The target is the ribosomal silencing factor RsfS from Pseudomonadota.

Target sequence: MTDLEHILSSLDDMKGVDITPLDVSTLTSITDHMVIVTGKNTRHTRSMMLALIDLYPSLTCGKPVIEGDDYNEWILVNFGDVIVHIMLAHVRDYYAIEKLWSKDL

Starting binder sequence: SRTRINFLTALKLMIDELELLIRMLEEAKEEGDDERIEKLAEELKELLRILEKLLRDSEEFSDDPEIAEARKEAKRLIKIAKELLKEVEN

Predicted complex (target, then binder):
């Protein structure tokens, strides 16, 4: 399994809502894939973050860099080639950061 | 703070996408490809709407040097994008 496939499987096992993988490798040099997932509440967002951290022994990348976990409303888990955005529904809807990335140009 | 870093990461991603869309729209304009111009202009407007939200909500972190630099670059590109949109709508 690829690192992306491991990450998506972990989010699904944790009951992540609306798991949306986007290939952004042609749009930015920052990462290859952006994954956006909704948590039901801040406990759920934190639980998904912790599950992703525990994946690193199974991945080809090292430990991820974790960002934004003080509030758990918008958590970034940066694996390098994959960046995961774990967001509450209202935060995800407000910023809508995946909208443009999912469109065919 | 870690909230600051979420805005910085999102700003950097959107800056890269904004630069790409500006270049693509400039190319479509130069080629006279009206259908592509219309499509790219609509995509650019949506990106500007998103980026302006990120700029507004990141203002409280403006004393962070990395956020200040990203906000400055985003504002420069927004100005360019808005001028380009005016040109293609006239």
């Amino acid at each position: 399994m690829t690192d992306l496939e491991h990450i998506l499987s972990s989010l699904d096992d944790m009951k992540g809502v609306d798991i949306t993988p986007l290939d952004v490798s042609t749009l930015t040099s920052i990462t290859d894939h952006m994954v956006i997932v909704t948590g039901k509440n801040t406990r759920h967002t934190r639980s998904m973050m912790l599950a992703l951290i525990d994946l690193y022994p199974s991945l080809t990348c090292g430990k991820p860099v974790i960002e934004g976990d003080d509030y758990n409303e918008w958590i970034l888990v940066n694996f390098g080639d994959v960046i995961v955005h774990i967001m509450l529904a209202h935060v995800r809807d407000y910023y809508a950061i995946e909208k443009l990335w999912s469109k065919d140009l | 703070s870690r909230t600051r870093i979420n805005f910085l990461t999102a700003l950097k991603l959107m800056i890269d996408e904004l630069e790409l869309l500006i270049r693509m729209l400039e190319e479509a304009k130069e080629e006279g490809d009206d259908e592509r111009i219309e499509k790219l202009a609509e995509e650019l407007k949506e990106l500007l709407r998103i980026l302006e939200k990120l700029l507004r909500d990141s203002e409280e972190f403006s004393d962070d040097p990395e956020i200040a630099e990203a906000r400055k670059e985003a504002k420069r590109l927004i100005k360019i994008a808005k001028e380009l949109l005016k040109e293609v709508e006239n």

Every structure described here, and every gain, loss or tie in affinity, was computed rather than measured.

## Variant 1: positions 17, 53 and 57

Glu17→Asp/Lys53→Leu/Asp57→Asn ranked worse than the starting binder, which remained the baseline. In the first helix, Glu17 had hydrogen-bonded to the target's Trp101. In the second, Lys53 had bonded to the backbone of target Tyr94, and Asp57 to Tyr94 and Tyr95. Leucine cannot supply lysine's hydrogen bond, but the variant could not be placed reliably on the target, leaving the cause unresolved.

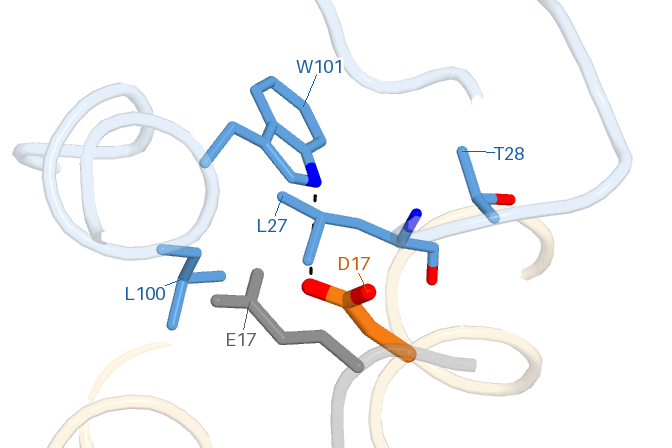
Glu17→Asp near target Thr28 and Trp101, with the old side chain gray, the new one orange and target residues blue. Each close-up shows one of several predicted models, with close polar atoms joined by dashes; some don't hold up in repeat predictions, and the text doesn't count them.

## Variant 2: position 16

Asp16→Tyr was predicted to bind more weakly. Asp16, in the first helix, had rested against Thr28 in a target loop and hydrogen-bonded to it. A large aromatic ring may fit poorly beside this loop, although the variant's binding geometry was too uncertain to confirm that.

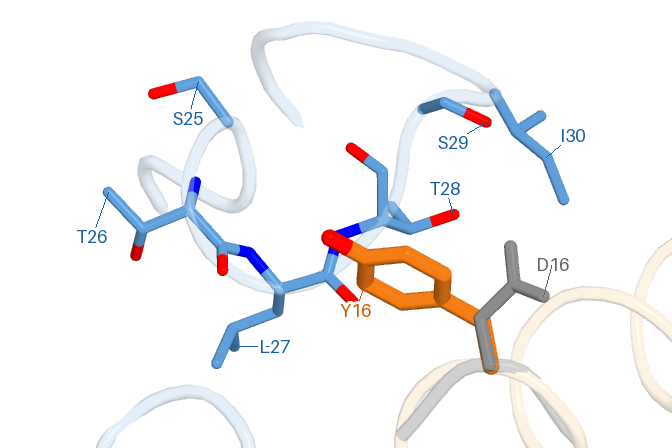
Asp16→Tyr beside target Thr28, Ser29 and Ile30, with the variant laid onto the baseline's pose.

## Variant 3: positions 17, 39 and 57

Predicted affinity was lower for Glu17→Asp/Lys39→Asn/Asp57→Ala. Lys39, in the second helix, had reached the backbone of target Asp104. All three replacements were shorter, and alanine removed the carboxylate that had engaged the target's Tyr94 and Tyr95. Lost polar contacts were a plausible cause, but no dependable model of the complex emerged.

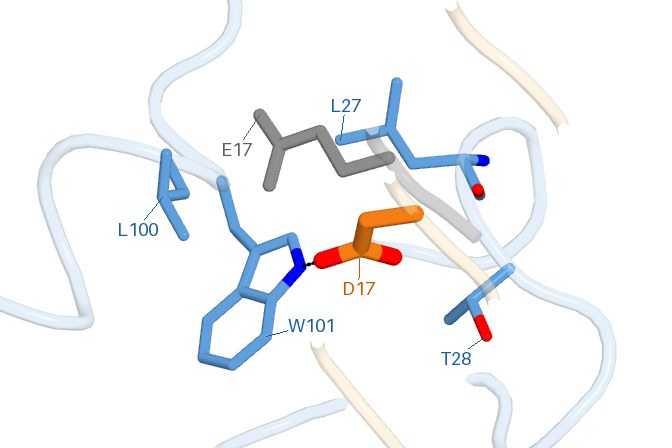
Glu17→Asp with target Leu27, Thr28, Leu100 and Trp101.

## Variant 4: positions 21 and 57

Leu21→Ala/Asp57→Asn was expected to reduce affinity. Leu21, in the first helix, had covered the target's Leu105, a contact alanine is probably too small to keep. Asparagine preserved the size of Asp57 but lacked its charge, which may have weakened hydrogen bonding to the target tyrosines. The binder's position became uncertain, and the two effects could not be separated.

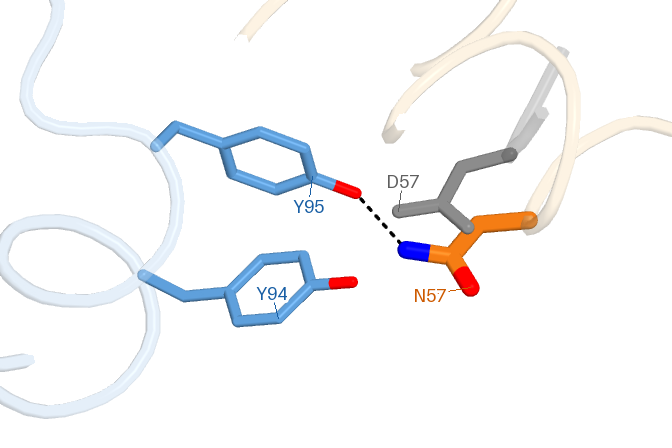
Asp57→Asn next to target Tyr94 and Tyr95.

## Variant 5: positions 16 and 47

The Asp16→Asn/Leu47→Lys variant ranked worse. Leu47, in the second helix, had made a hydrophobic contact with target Leu100, where a charged lysine might be costly to bury. Asparagine could in principle still have bonded to target Thr28. Without a trustworthy arrangement of the two proteins, neither idea could be checked.

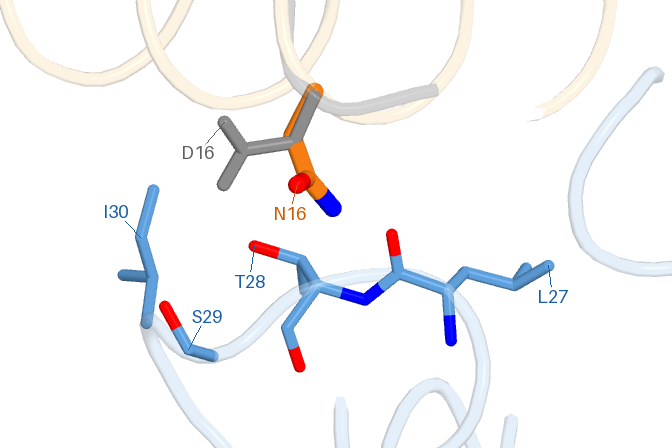
Asp16→Asn near target Thr28 and Ser29, with the variant superimposed on the baseline's pose.

## Variant 6: positions 39, 47 and 49

Lys39→Arg/Leu47→Phe/Arg49→Glu, all in the second helix, left predicted affinity about the same and was not kept. Phe47 preserved the contact with target Leu100. Glu49 removed a positive charge near target Lys99 but found no lasting partner, while Arg39 gave up the bond to target Asp104 and only grazed Leu105. Elsewhere, binder Thr3 gained a backbone hydrogen bond with target Gly68, and binder Glu46 a salt bridge with target Lys103. Gains and losses may have cancelled.

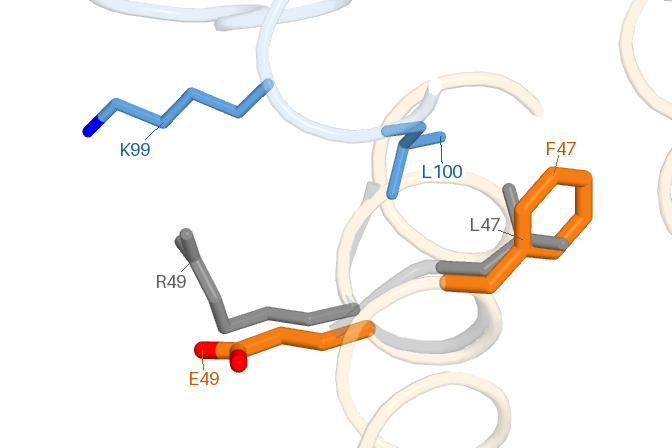
Leu47→Phe and Arg49→Glu facing target Lys99 and Leu100.

## Variant 7: positions 16, 21 and 54

Weaker binding was predicted for Asp16→Ile/Leu21→Met/Leu54→Val. Isoleucine could not reproduce the side-chain hydrogen bond to target Thr28. The two leucines had lain against the target's Leu105 and Tyr95, respectively, and their replacements kept the hydrophobic character but altered the shape. The modelled complex was too uncertain to show which change mattered.

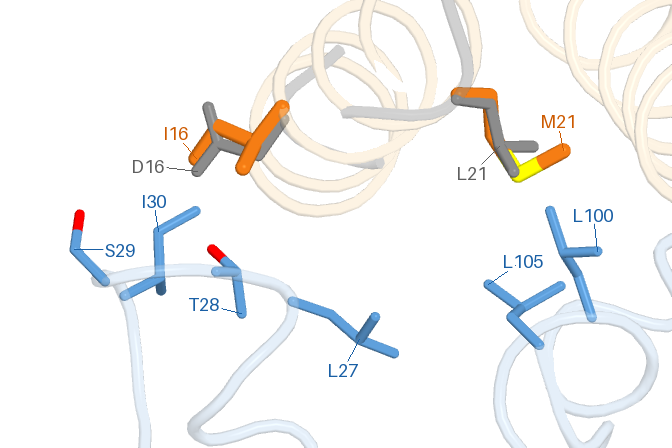
Asp16→Ile and Leu21→Met near target Thr28 and Leu105, with the variant overlaid on the baseline's pose.

## Variant 8: positions 7 and 50

Phe7→Tyr/Ile50→Met lowered predicted affinity. Phe7, in the first helix, had contacted the target's Trp74 and Tyr95, and Ile50, in the second, had met target Ile97. An added hydroxyl or a longer side chain may have crowded this hydrophobic region, but no well-defined binding mode was obtained.

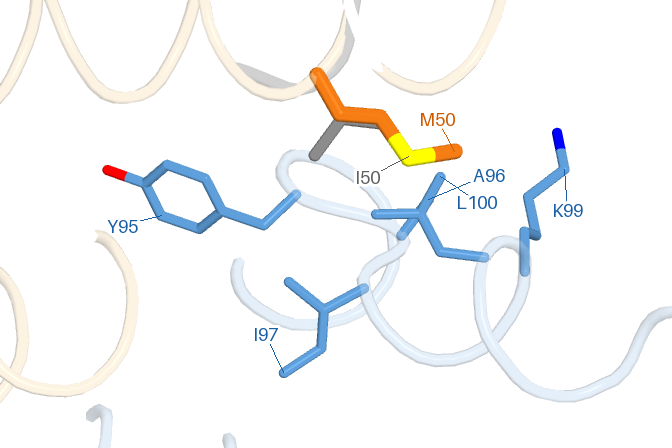
Ile50→Met near target Tyr95, Ile97 and Leu100.

## Variant 9: positions 10, 49 and 50

Ala10→Met/Arg49→Glu/Ile50→Val was predicted to bind more tightly and became the baseline. Ala10, in the first helix, had reached only the target's Trp74, whereas methionine extended to His85 and Ile97 as well. Val50 sat against target Leu100 instead of Ile97, and binder Leu47 lost its contact there. Glu49 replaced the repulsion from target Lys99 with a salt bridge. Binder Asn6 also gained target Leu76, and binder Glu46 paired with Lys103.

Fuller hydrophobic packing and better charge matching probably both helped. Glu49 had brought no net gain alongside different substitutions in variant 6, so its benefit may depend on its neighbours.

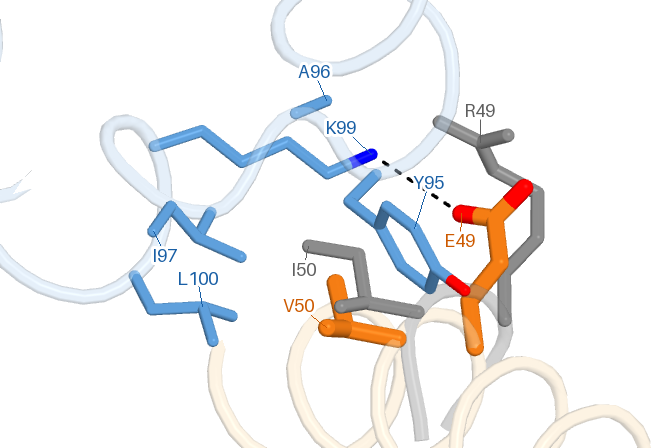
Ile50→Val and Arg49→Glu beside target Ile97, Lys99 and Leu100.

## Variant 10: positions 16, 17 and 21

Asp16→Gln/Glu17→Asp/Leu21→Val ranked level with the baseline and was set aside. Gln16 kept the hydrogen bonds that aspartate now made to target Thr28 and Ser29, and also reached the Ser29 backbone and Ile30. Asp17 still bonded to target Trp101, which cautioned against blaming it alone for variants 1 and 3. Val21 made only faint contact with target Leu105, while binder Leu47 regained Leu100.

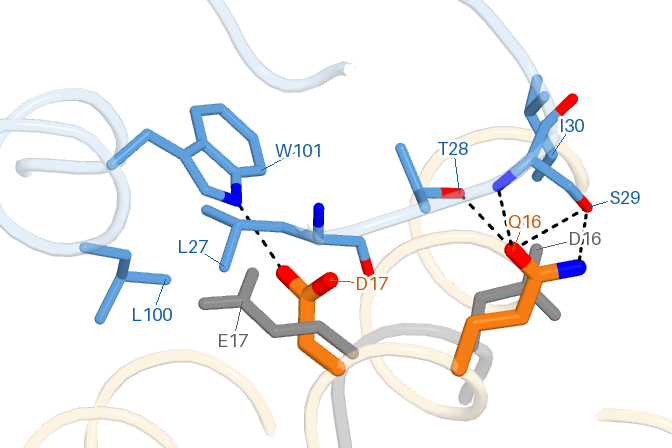
Asp16→Gln and Glu17→Asp with target Thr28, Ser29, Ile30 and Trp101.

## Variant 11: position 13

Leu13→Asp was expected to enhance affinity and was carried forward. The leucine, in the first helix, had made nonpolar contacts with the target's Thr28, Ile30 and Met34. Aspartate stayed against Thr28 and hydrogen-bonded to both it and Trp101, while binder Asn6 lost target Leu76. The threonine hydroxyl and tryptophan NH can both donate to a carboxylate, which probably explained why a short acid suited this partly hydrophobic site.

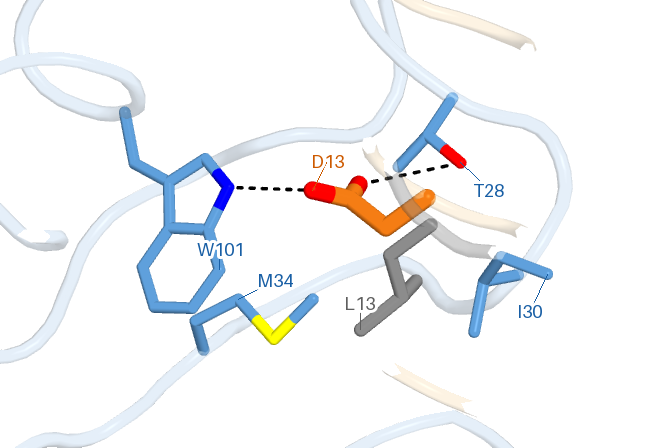
Leu13→Asp among target Thr28, Ile30, Met34 and Trp101.

## Variant 12: positions 2, 6 and 46

Predicted affinity was far higher for Arg2→Ile/Asn6→Val/Glu46→Asp, which became the baseline. Arg2, in the N-terminal loop, had made a backbone hydrogen bond with target Gly68, whereas isoleucine lay against Trp74 and Tyr95. In the first helix, Val6 exchanged asparagine's bond to the target Trp74 backbone for packing with Glu67 and Trp74. In the second, Asp46 kept the salt bridge to target Lys103 and also touched Lys99.

Other contacts shifted too. Binder Met10 lost target Ile97 and Trp101, binder Met14 gained Trp101, and the hydrogen bond to target Thr28 passed from binder Asp13 to Glu17. Covering the target's aromatic surface with branched hydrophobic residues was a plausible source of the gain, though no substitution was tested alone.

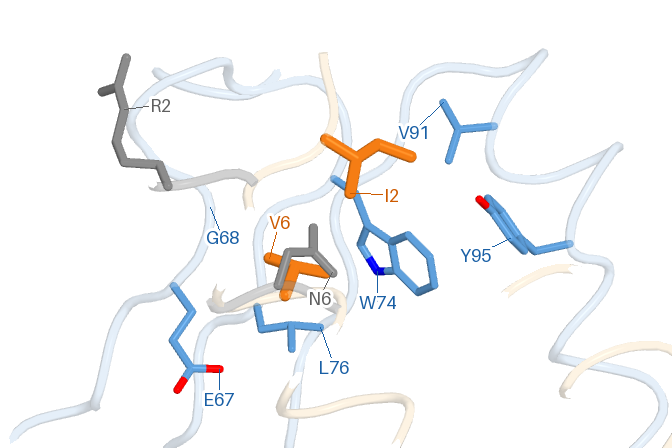
Arg2→Ile and Asn6→Val near target Glu67, Trp74 and Tyr95, with the old binder laid onto the new pose.

## Variant 13: positions 13, 39 and 49

Asp13→Glu/Lys39→Arg/Glu49→Leu ranked worse and was dropped. Position 13 contacted target Ile30 with either acid, and position 39 stayed marginal near target Asp104. The clearest change was at Leu49, which lost the salt bridge to target Lys99 and gained nothing stable. Binder Glu17 also stopped packing against target Trp101, so the lost charge pair was a likely but unproven cause.

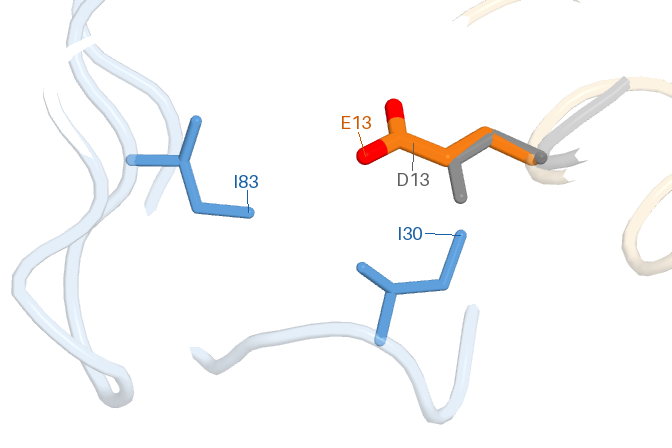
Asp13→Glu near target Ile30 and Ile83.

## Variant 14: positions 5 and 61

Ile5→Ser/Phe61→Tyr raised predicted affinity and was adopted. In the first helix, Ser5 kept isoleucine's contact with target Glu67, and a small polar residue may be a better neighbour for that acid. Tyr61, in a loop, only brushed target Tyr71, where phenylalanine had made no persistent contact. Binder Thr3 gained a hydrogen bond to target Asp70, and binder Ile2 traded target Tyr95 for Val91. The benefit may therefore have come indirectly, through a reseated N-terminus.

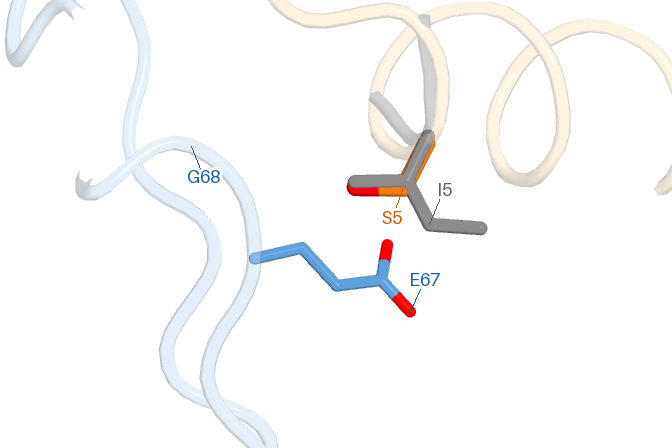
Ile5→Ser beside target Glu67 and Gly68.

## Variant 15: positions 39, 40 and 56

Lys39→Asn/Leu40→Asn/Arg56→Lys made essentially no difference to predicted affinity, and the baseline stood. In the second helix, Lys39 and Arg56 had only skimmed the target's Asp104 and Tyr94, respectively, and Leu40 had no regular partner. None of the replacements engaged the target consistently, as might be expected for positions outside the main interface.

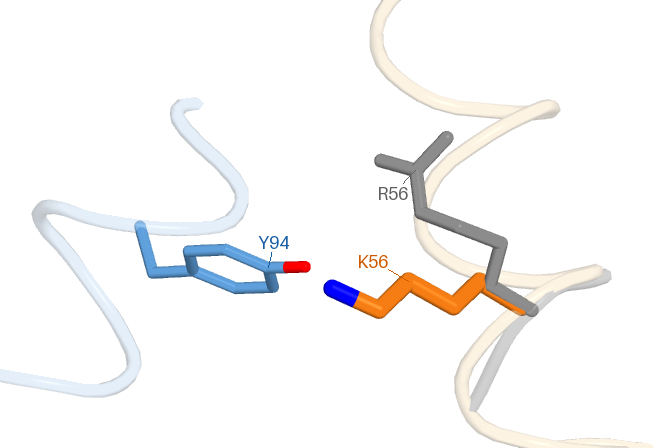
Arg56→Lys near target Tyr94.

## Variant 16: positions 6, 46 and 53

Val6→Ile/Glu46's replacement Asp46→Ala/Lys53→Arg was predicted to bind more weakly and was not retained. Ile6 kept valine's contacts with the target's Glu67, Trp74 and Leu76 and added Gly68. Ala46 lost the salt bridge to target Lys103 and came only loosely near Lys99 and Leu100. Arg53 preserved the contacts with target Tyr94 and Tyr95 but brought its positive charge close to Lys99. Poorer charge matching around the target lysines was the likeliest explanation.

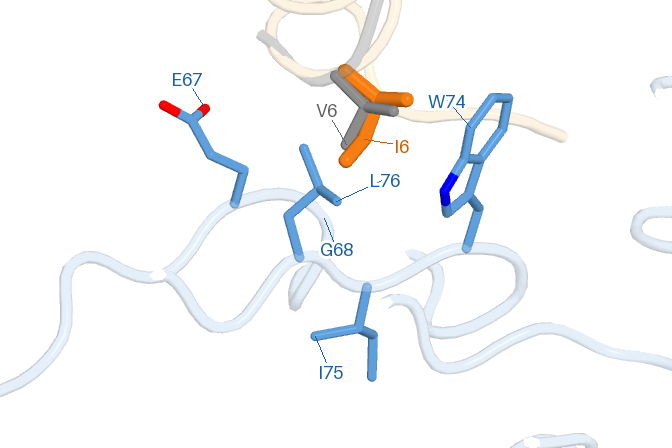
Val6→Ile with target Glu67, Gly68, Trp74 and Leu76.

## The resulting design

Variant 14 was the best overall, ranking far better than the start with a confidently modelled interface. It carried Arg2→Ile/Ile5→Ser/Asn6→Val/Ala10→Met/Leu13→Asp/Glu46→Asp/Arg49→Glu/Ile50→Val/Phe61→Tyr.

Final binder sequence: SITRSVFLTMLKDMIDELELLIRMLEEAKEEGDDERIEKLAEELKDLLEVLEKLLRDSEEYSDDPEIAEARKEAKRLIKIAKELLKEVEN

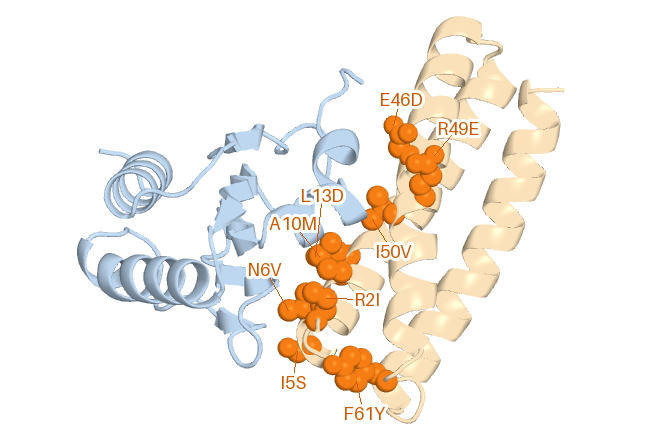
The whole final complex, with the target pale blue, the binder pale orange and side chains that differ from the start as orange spheres.

## What the predictions favored

The predictions favored hydrophobic cover around the target's Trp74, supplied by binder Ile2, Val6, Met10 and Leu54, and around target Leu100, supplied by binder Met14, Leu47 and Val50. Beside this, target Lys99 and Lys103 were best matched by acids at binder positions 49 and 46. Binder Lys53 and Asp57 supplied hydrogen bonds at target Tyr94 and Tyr95.

Near the target's Thr28, Ile30 and Trp101, the preference was for acids at binder positions 13 and 17. Asp13 gave the only gain traced to a single substitution, although in the final model it simply rested against Ile30 and Glu17 held the bond to Thr28. Small polar residues at binder positions 3, 5 and 9 accompanied target Asp70 and Glu67, while positions 39, 40 and 56 appeared tolerant in the later baseline.

The predictions disfavored tyrosine at binder position 16 on the starting design. Less certainly, because these changes came in combination, they argued against removing the acids at 46, 49 or 57, placing lysine at 47, or bringing positive charge close to the target's Lys99.